# Designing an antibody Fv against a galactitol-specific EIIB protein

The target is the galactitol-specific EIIB component of the PTS system: MKKLNVLVACGAGIATSTVVMKKVEDLFAENNIDANLIQIKIAEAASKQDDADMLISTTVLPTEYKIPAIKAMGFLTGLGVDKLQDEILTKAREIQAQ

The starting Fv, with VH and VL each numbered sequentially: VH: QVQLVQSGAEVKKPGASVKVSCKASGYTFTDYLINWMRQAPGQGLEWMGWIIPQFGEKKYADKFQGRVTFTLDTSISTAYMELSRLRSDDTAVYYCARKPLGGYKAPDYWGQGTLVTVSS VL: DVVMTQSPLSLPVTLGQPASISCRSSQSLLSYKGDNVLHWYLQKPGQSPQLLIYKASNRASGVPDRFSGSGSGTDFTLKISRVEAEDVGVYYCMQNYHETITFGQGTKLEIK

The predicted pose of the binder on its target:
């Protein structure tokens, strides 16, 4: 199974970043997705995307990226969390199937 | 001692804009998002959208997209809702409410409401 | 949007008697973790809404134990075991499980 490299772009707060990273980590562990989670600032995404499989962001996406990019505000708002998790898992499994 | 204090009642003519303020106190402003709701006279509650104070990220309900703007002044812990191109059916009490960030949590404290009357 | 439908819309009750309010959603509110993301509010005359029940069955702080919530998925019930004069107002169910927030139409509880 391919180990995914996943960029996680969070907002400024350290506590918010820790919560989002933990939620994505748990989601992948619970669903047997082997992934390497790399916390970044959104400004770094363009330069780091060539070595990554997907981007998960809880902040504004300033541009389109070459890798799948998912807006994950639901982890902060509590709105549509399950649908967001399904979107993340679907994209992760699509990448693994390649 | 959590409080959300809103600005006073307003009377507007059709086509004008209104800006309602919501000043928070008694809690850490950036730990909560602000929802905006409204309630027309004799009617139920309607969600208008949310804003996250830390970065100004926001979502507007589809019905209000293009007419509503949420803004912040974090230095005074205040959220604002501006509704433009007012119509008579925008007459309502407008509420702000805080919700803890994350999880399936409920909005727990509401402002006192701001009556906006739109009449010719 | 998720449609929330309450019944009855008007509920006259004799003091001391039980009352029951139904809320039905057009889509399931049951999360994968087993939470029913449905909340109940009371709006007393001239006041802002106040939270009564969160996640279908949990009483908010300070809410008397005569209030209880039950249900799962799409069908939910708020019960008052013994109505008091202070319970007068409009009751709303609300969901924030999906990507938007929606409220029921409200149930006006009055003393006969």
């Amino acid at each position: 199974m391919k180990k995914l490299n996943v960029l996680v772009a969070c907002g400024a707060g350290i506590a918010t970043s820790t919560v989002v990273m933990k939620k994505v980590e748990d989601l992948f562990a619970e669903n047997n997705i082997d992934a390497n989670l790399i916390q970044i600032k959104i400004a770094e995404a363009a330069s780091k995307q060539d070595d990554a499989d997907m981007l998960i962001s809880t902040t504004v996406l300033p541009t389109e990226y070459k890798i799948p990019a998912i807006k994950a505000m639901g982890f902060l708002t509590g709105l549509g969390v399950d649908k967001l998790q399904d979107e993340i898992l679907t994209k992760a499994r699509e990448i693994q199937a390649q | 001692q959590v409080q959300l204090v809103q600005s006073g009642a307003e009377v507007k003519k059709p086509g004008a804009s209104v800006k309602v303020s919501c000043k928070a106190s008694g809690y850490t402003f950036t730990d909560y998002l602000i929802n905006w709701m409204r309630q027309a006279p004799g009617q139920g509650l309607e969600w208008m959208g949310w804003i996250i104070p830390q970065f100004g990220e926001k979502k507007y309900a589809d019905k209000f997209q293009g007419r509503v703007t949420f803004t912040l002044d974090t230095s005074i812990s205040t959220a604002y809702m501006e509704l433009s191109r007012l119509r008579s059916d925008d007459t309502a009490v407008y509420y702000c409410a805080r919700k803890p960030l994350g999880g399936y949590k409920a909005p727990d404290y509401w402002g006192q409401g701001t009556l906006v009357t739109v009449s010719s | 949007d998720v449609v929330m439908t309450q019944s009855p819309l008007s509920l006259p009750v004799t003091l001391g008697q039980p009352a029951s309010i139904s809320c039905r959603s057009s889509q399931s509110l049951l999360s994968y973790k087993g939470d029913n993301v449905l909340h109940w509010y009371l709006q007393k005359p001239g006041q802002s809404p106040q939270l009564l029940i969160y996640k279908a069955s949990n009483r908010a702080s300070g809410v008397p134990d005569r209030f209880s919530g039950s249900g799962s998925g799409t069908d939910f019930t708020l019960k008052i075991s013994r109505v008091e004069a202070e319970d007068v107002g409009v009751y709303y169910c609300m969901q924030n499980y999906h990507e938007t927030i929606t409220f029921g139409q409200g149930t006006k509880l009055e003393i006969k």

Every structure here is computed, and every verdict on binding comes from a predicted interface score, not a measurement.

1. What happens with VH I52K, VH F55V and VL Y97H? In CDR-H2, Ile52 rests against target Met73 and Leu76, and Phe55 against target Gly11. Tyr97 in CDR-L3 hydrogen-bonds to target Asp82 and, backbone to backbone, to Gly80. Result: The variant is far inferior by the score, so the starting design remains the template. No reliable pose emerges. A charge beside hydrophobic residues may be costly, but the mutations cannot be separated.

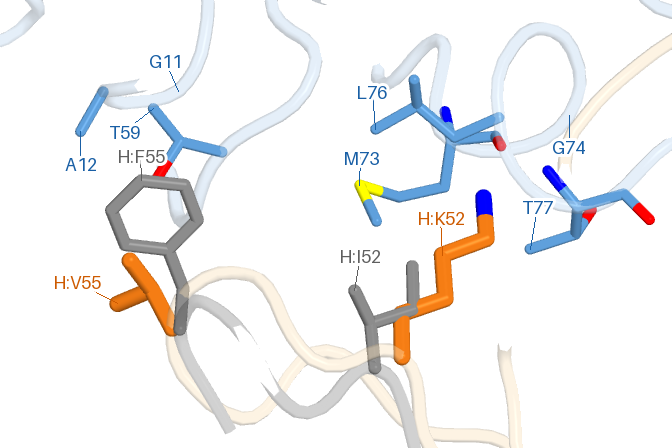
VH F55V and I52K laid onto the earlier pose near target Gly11, Met73 and Leu76, with old side chains gray, new ones orange and target residues blue. These views use one predicted model apiece and draw its polar contacts as dashes; only those that persist from model to model count as bonds in the text.

2. How do VL S31A and Y32R fare in CDR-L1? VL Ser31 grazes target Asp82, while VL Tyr32 lies against Asp82 and Asp86 and hydrogen-bonds to both. Result: The pair outperforms in silico and becomes the template. VL Arg32 keeps its backbone bond to target Asp82 and forms a salt bridge with Asp86, while VL Ala31 stays peripheral. A flexible polar side chain probably suits this acidic patch better than an aromatic ring.

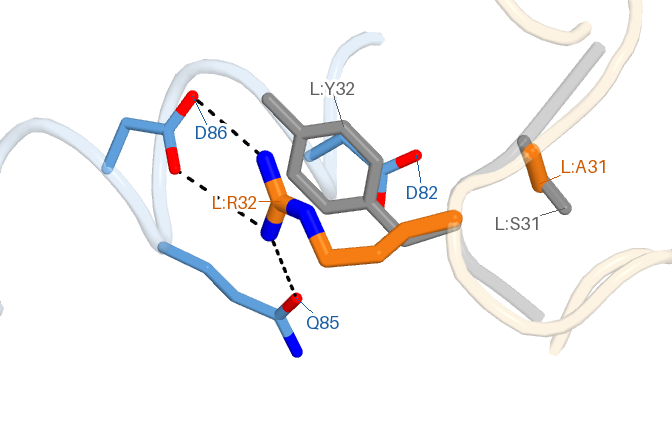
VL Y32R and S31A beside target Asp82, Gln85 and Asp86.

3. What do VH L33H, Q54G and E57H do together? Leu33 in CDR-H1 contacts target Thr77. In CDR-H2, Gln54 hydrogen-bonds to target Thr16, and VH Glu57 to target Thr59 and the Val60 backbone. Result: This design underperforms heavily in silico and is dropped. Its placement is uncertain, though removing two hydrogen-bonding side chains and a hydrophobic contact at once could explain the decline.

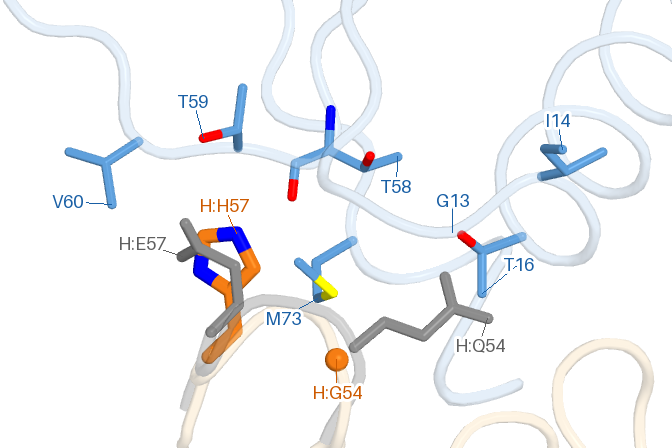
VH E57H and Q54G near target Thr16, Thr59 and Val60.

4. What follows from two leucines, VH Y104L and VL R32L? Tyr104 in CDR-H3 touches target Val81 and hydrogen-bonds to Asp82, while VL Arg32 engages target Asp82 and Asp86. Result: The template stays, as the variant is far inferior by the score. VH Leu104 meets target Gly78 instead, VL Leu32 only brushes Gln85, and VH Ile52 loses Leu76. Leucine side chains cannot hydrogen-bond, which likely leaves the target's aspartates short of partners.

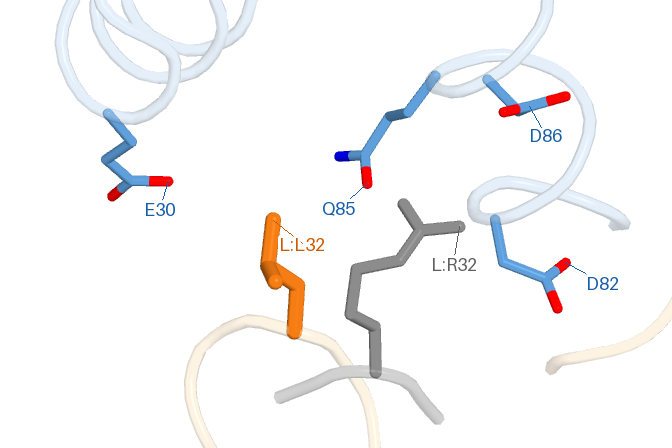
VL R32L with target Asp82, Gln85 and Asp86.

5. How does the interface respond to VH I52D and G102A? Both positions meet target Leu76, VH Ile52 through its side chain and Gly102 of CDR-H3 through a hydrogen bond between backbones. Result: The pair underperforms by a wide margin in silico and is discarded. There is no dependable pose to inspect. Burying an aspartate against leucine is a plausible penalty, although the alanine may contribute.

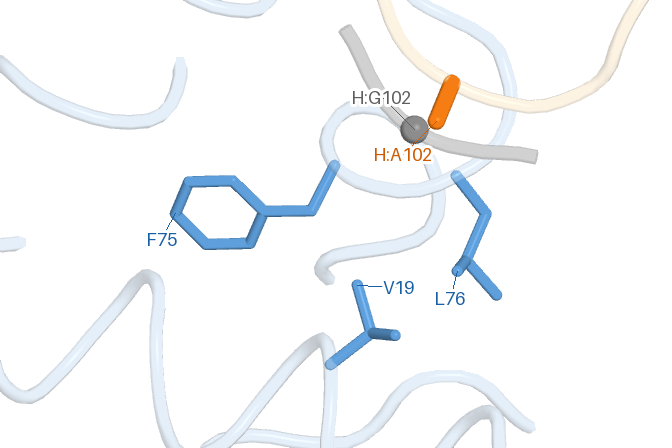
VH G102A near target Val19, Phe75 and Leu76.

6. What about VH D31G, VH G103R and VL N96D, at the margins? Asp31 in CDR-H1 has no lasting contact, Gly103 in CDR-H3 skims target Phe75 and Gly78, and Asn96 in CDR-L3 skims target Gly78 and Leu79. Result: The score is about level, and the template stands. VH Arg103 reaches target Val81 and forms a salt bridge with Asp82. Among other shifts, VH Tyr104 loses Val81 and VH Lys99 loses its bond to the target Thr77 backbone, so gains and losses may cancel.

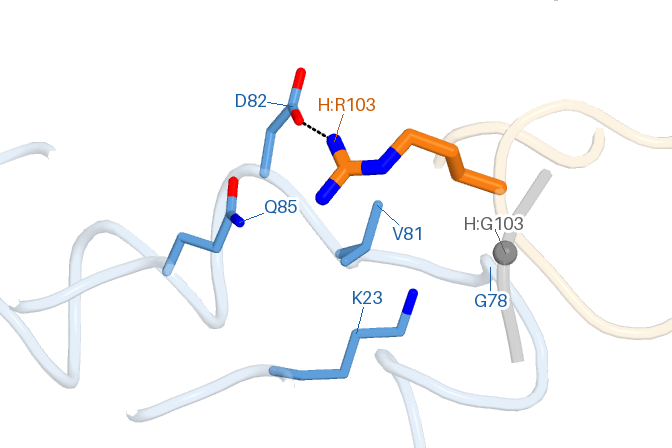
VH G103R with target Gly78, Val81 and Asp82.

7. Where do VH L33N, VH Q54H and VL Y97S lead? VH Leu33 sits against target Thr77, VH Gln54 against Gly13 and Thr16, and VL Tyr97 bonds to Gly80 and Asp82. Result: Far inferior by the score, the variant is set aside. It cannot be placed reliably. Smaller polar residues at VH 33 and VL 97 may sacrifice useful packing, but no single mutation can be blamed.

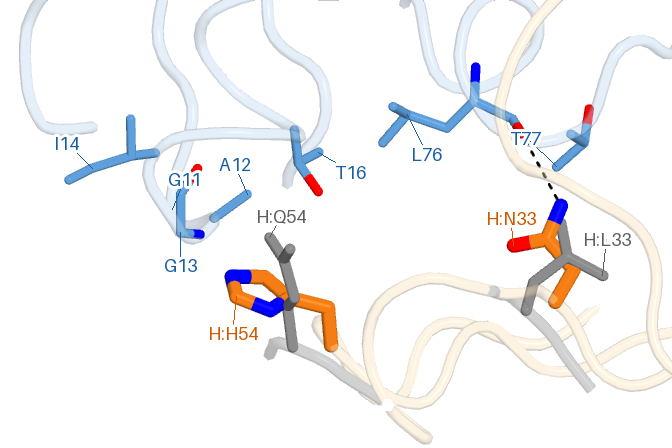
VH Q54H and L33N near target Gly13, Thr16 and Thr77.

8. What is the effect of VL R32S and N96G? VL Arg32 contacts target Asp82 and pairs with the charge of Asp86, while VL Asn96 hardly reaches Gly78 and Leu79. Result: The variant roughly ties in silico and is not adopted. VL Ser32 hydrogen-bonds to target Asp82 through both backbone and side chain, and VL Gly96 remains marginal. The salt bridge appears replaceable, perhaps because serine supplies another polar contact.

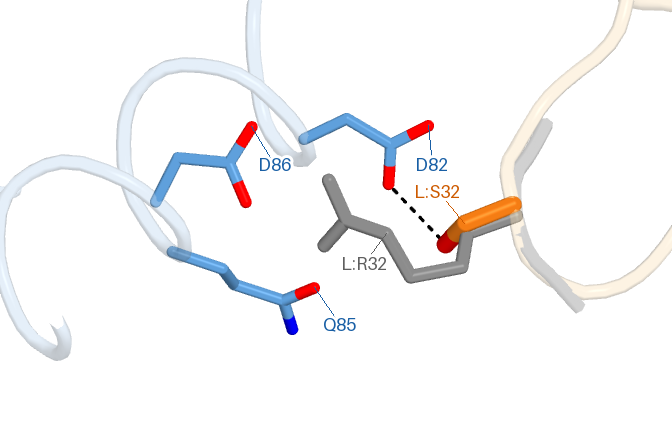
VL R32S beside target Asp82, Gln85 and Asp86.

9. How do VH F55Q, VH L101T and VL Y97H compare with the template? VH Phe55 touches target Gly11, Thr16 and Leu76, Leu101 in CDR-H3 also meets Leu76, and VL Tyr97 bonds to Gly80 and Asp82. Result: They are comparable by the score, so nothing carries forward. VH Gln55 keeps target Gly11 and bonds to the Thr58 backbone, possibly offsetting the looser contact of VH Thr101. VL His97 retains the Gly80 bond and still leans on Asp82, suggesting that the VH mutations were the larger problem in round 1.

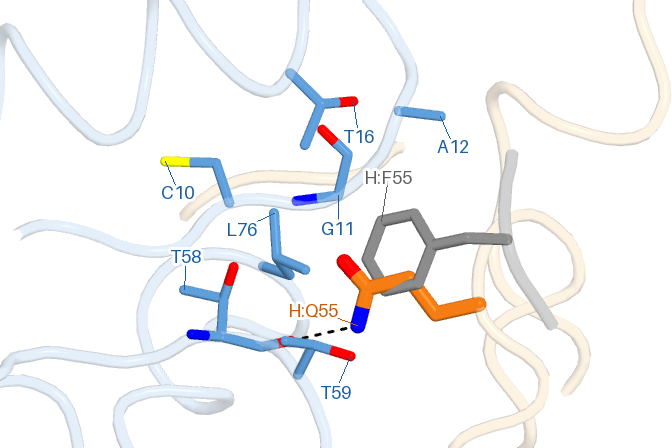
VH F55Q near target Gly11, Thr16, Thr58 and Leu76.

10. What comes of VH E57M with VL R32N? VH Glu57 hydrogen-bonds to target Thr59 and the Val60 backbone, and VL Arg32 spans target Asp82 and Asp86. Result: The pair underperforms in silico and is left behind. VH Met57 touches target Thr59, Val60 and Met73 without hydrogen bonds, and VH Trp50 loses Met73. VL Asn32 holds Asp82 but lacks the salt bridge. Packing probably fails to repay the lost polar contacts.

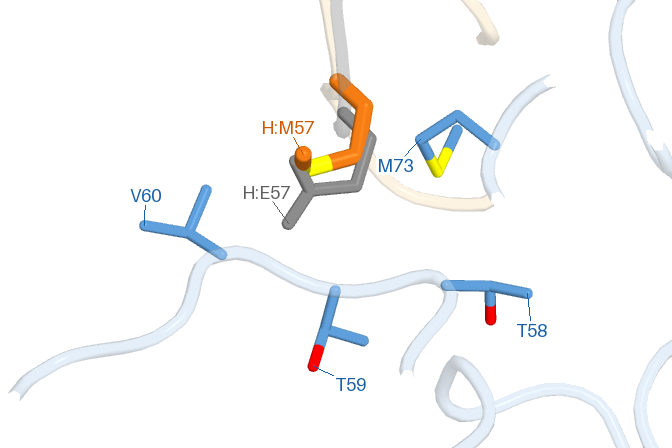
VH E57M with target Thr59, Val60 and Met73.

11. What if CDR-L3 takes VL N96D, Y97T and I101R? VL Asn96 is at the fringe, VL Tyr97 bonds to target Gly80 and Asp82, and VL Ile101 nestles against target Leu79. Result: The design is greatly inferior by the score, and the template is kept. No trustworthy pose is found. Since N96D was tolerated in round 6, the likelier causes are the missing ring at VL 97 and a charge beside target Leu79.

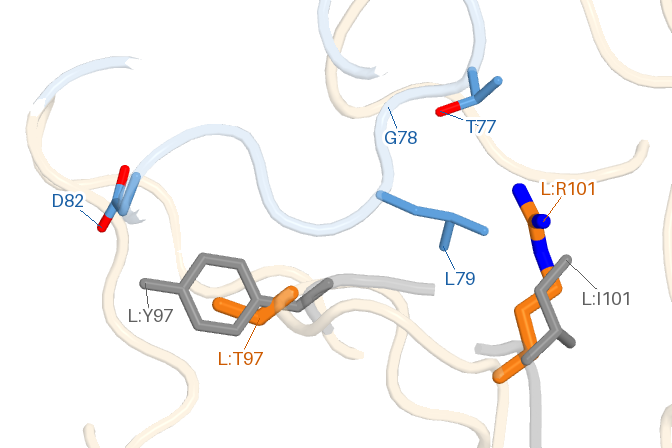
VL Y97T and I101R near target Leu79 and Asp82.

12. How do VH G102F, VH G103T and VL N96G play out? VH Gly102 offers only its backbone bond to target Leu76, while VH Gly103 and VL Asn96 make glancing contacts around target Gly78. Result: This combination is superior by the score and becomes the template. VH Phe102 preserves the bond and lays its ring against target Thr16, Val19, Lys23 and Leu76. The other two positions remain peripheral. Covering this largely nonpolar helical surface is the likely benefit, though the phenylalanine is not tested alone.

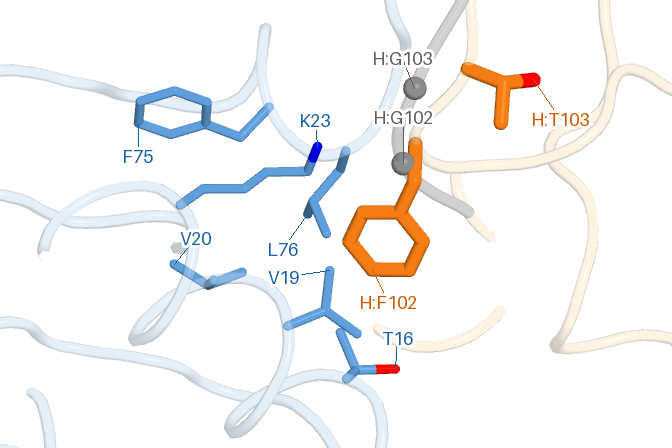
VH G102F and G103T with target Thr16, Val19, Lys23 and Leu76.

13. What do VH Q54L, VH A106P and VL Y97H bring? VH Gln54 hydrogen-bonds to target Thr16, Ala106 in CDR-H3 has no stable contact, and VL Tyr97 bonds to target Gly80 and Asp82. Result: Performance in silico is essentially unchanged, and so is the template. VH Leu54 trades its hydrogen bond for contact with target Ala12. VH Phe55 gains Met73, while VH Glu57 and VL Arg32 lose some packing. VL His97 again keeps the backbone bond and Asp82 contact, so the tyrosine hydroxyl seems dispensable.

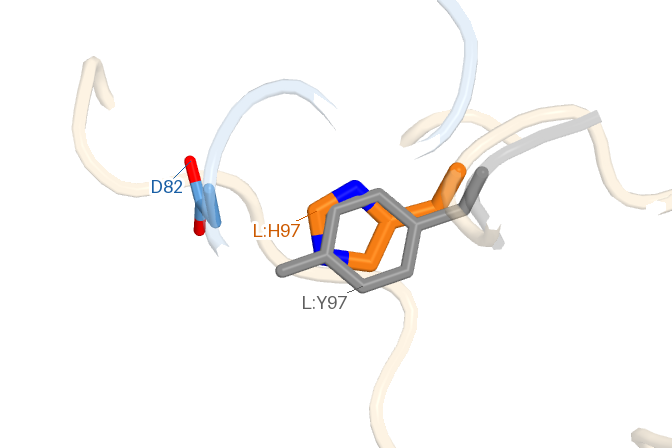
VL Y97H beside target Asp82.

14. How does the design take VH F102P, VH T103S and VL E99M? VH Phe102 covers the patch around target Val19 and bonds to Leu76, VH Thr103 grazes Thr77 and Gly78, and Glu99 in CDR-L3 forms a salt bridge with target Lys83. Result: It underperforms severely in silico and is rejected. VH Pro102 reaches only target Val19 and Leu76 and, lacking an amide hydrogen, cannot donate a backbone bond. VH Ser103 stays marginal, VL Met99 leaves Lys83, and VL His98 loses its backbone bond to Gly80. These losses probably add up.

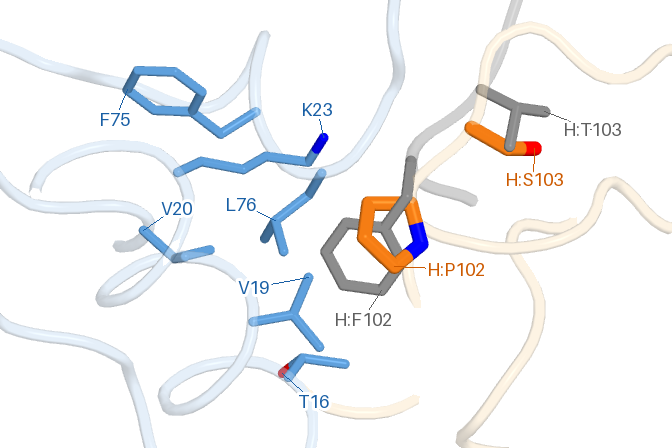
VH F102P and T103S near target Val19, Lys23 and Leu76.

15. What happens with VH F55T and VL K33N? VH Phe55 lies against target Gly11, Ala12 and Leu76, whereas Lys33 in CDR-L1 makes no persistent contact. Result: The variant outperforms the template in silico and replaces it. VH Thr55 touches just target Ala12, but neighboring VH Gln54 gains packing against Ala12 and Thr16 and a bond to the Gly13 backbone. The smaller residue may let CDR-H2 settle closer. VL Asn33 stays off the target, though an indirect effect is possible.

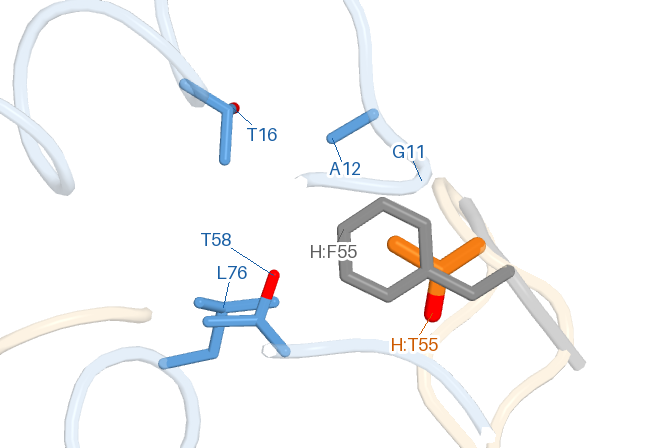
VH F55T with target Gly11, Ala12, Thr16 and Leu76.

16. Where do VH F102T, VL R32W and VL E99Y leave the design? VH Phe102 now contacts target Thr16, Val19, Val20, Lys23, Phe75 and Leu76. VL Arg32 forms salt bridges with target Asp82 and Asp86, as VL Glu99 does with Lys83. Result: By the score it is far inferior, and the template holds. Without a credible pose the cause is uncertain, but giving up the ring and both charges plausibly undermines two parts of the interface.

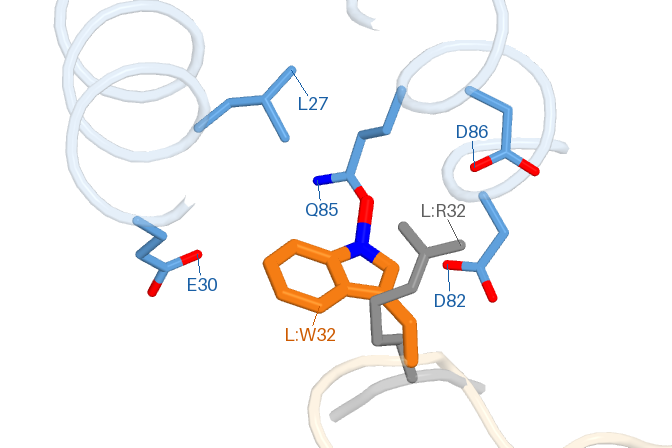
VL R32W near target Asp82, Gln85 and Asp86.

17. What is the outcome of VH Q54A, VH L101I and VL H98W? VH Gln54 touches target Ala12 and bonds to Gly13 and Thr16, VH Leu101 brushes Leu76, and His98 in CDR-L3 shares a backbone bond with target Gly80. Result: The variant is on par in silico and is not taken up. VL Trp98 keeps that bond, while VH Ala54 and Ile101 make only faint contact. The contacts do not explain why losing the glutamine's bonds has no apparent cost.

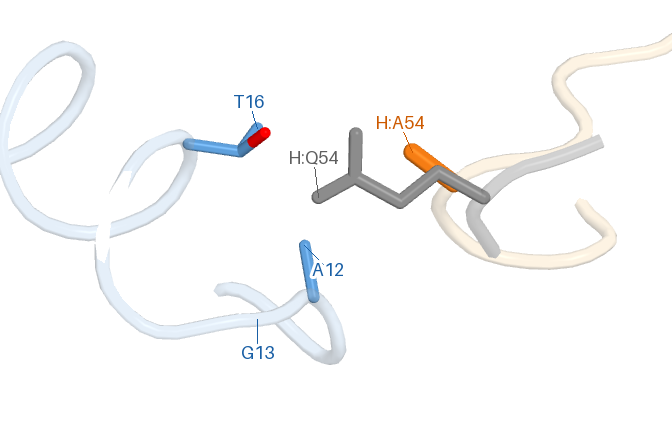
VH Q54A beside target Ala12, Gly13 and Thr16.

The best design overall is the template from round 15, far superior to the start by the score and with a confidently predicted interface. It carries VH F55T, G102F and G103T, plus VL S31A, Y32R, K33N and N96G.

Its sequence: VH: QVQLVQSGAEVKKPGASVKVSCKASGYTFTDYLINWMRQAPGQGLEWMGWIIPQTGEKKYADKFQGRVTFTLDTSISTAYMELSRLRSDDTAVYYCARKPLFTYKAPDYWGQGTLVTVSS VL: DVVMTQSPLSLPVTLGQPASISCRSSQSLLARNGDNVLHWYLQKPGQSPQLLIYKASNRASGVPDRFSGSGSGTDFTLKISRVEAEDVGVYYCMQGYHETITFGQGTKLEIK

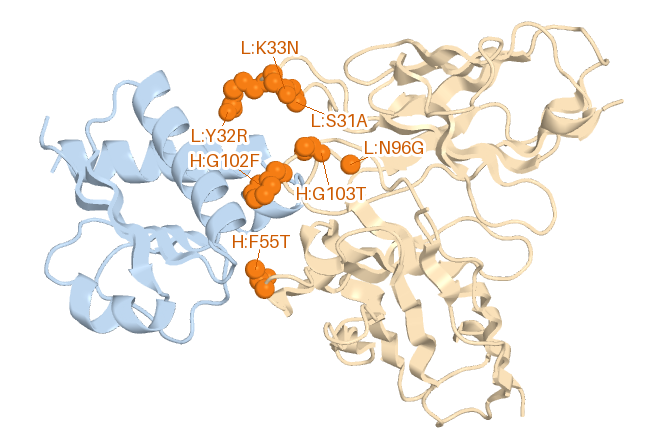
The final complex, with the target pale blue, the binder pale orange and side chains that differ from the start as orange spheres.

The predictions favor a hydrophobic center with polar contacts on either side. An aromatic ring at VH 102 covers the surface around target Val19 and Leu76, while VH Leu33, Trp50 and Ile52 and VL Ile101 cover target Met73, Leu76, Thr77 and Leu79. Backbone bonds join VH 102 to target Leu76, and VL 97 and 98 to target Gly80.

On one flank, the predictions favor arginine at VL 32 facing target Asp82 and Asp86, with serine tolerated. They also favor tyrosine or histidine at VL 97, and glutamate at VL 99 opposite target Lys83. On the other flank, they favor VH Glu57 bonding to target Thr59 and Val60, with threonine at VH 55. VH 54 and 101 accept some variety.

The changes to avoid appear to be charges at VH 52 or VL 101, polar residues at VH 33, bulky hydrophobic residues at VL 32, small ones at VL 97, and proline at VH 102. Each was tested alongside other mutations, so these cautions are inferences from predicted outcomes.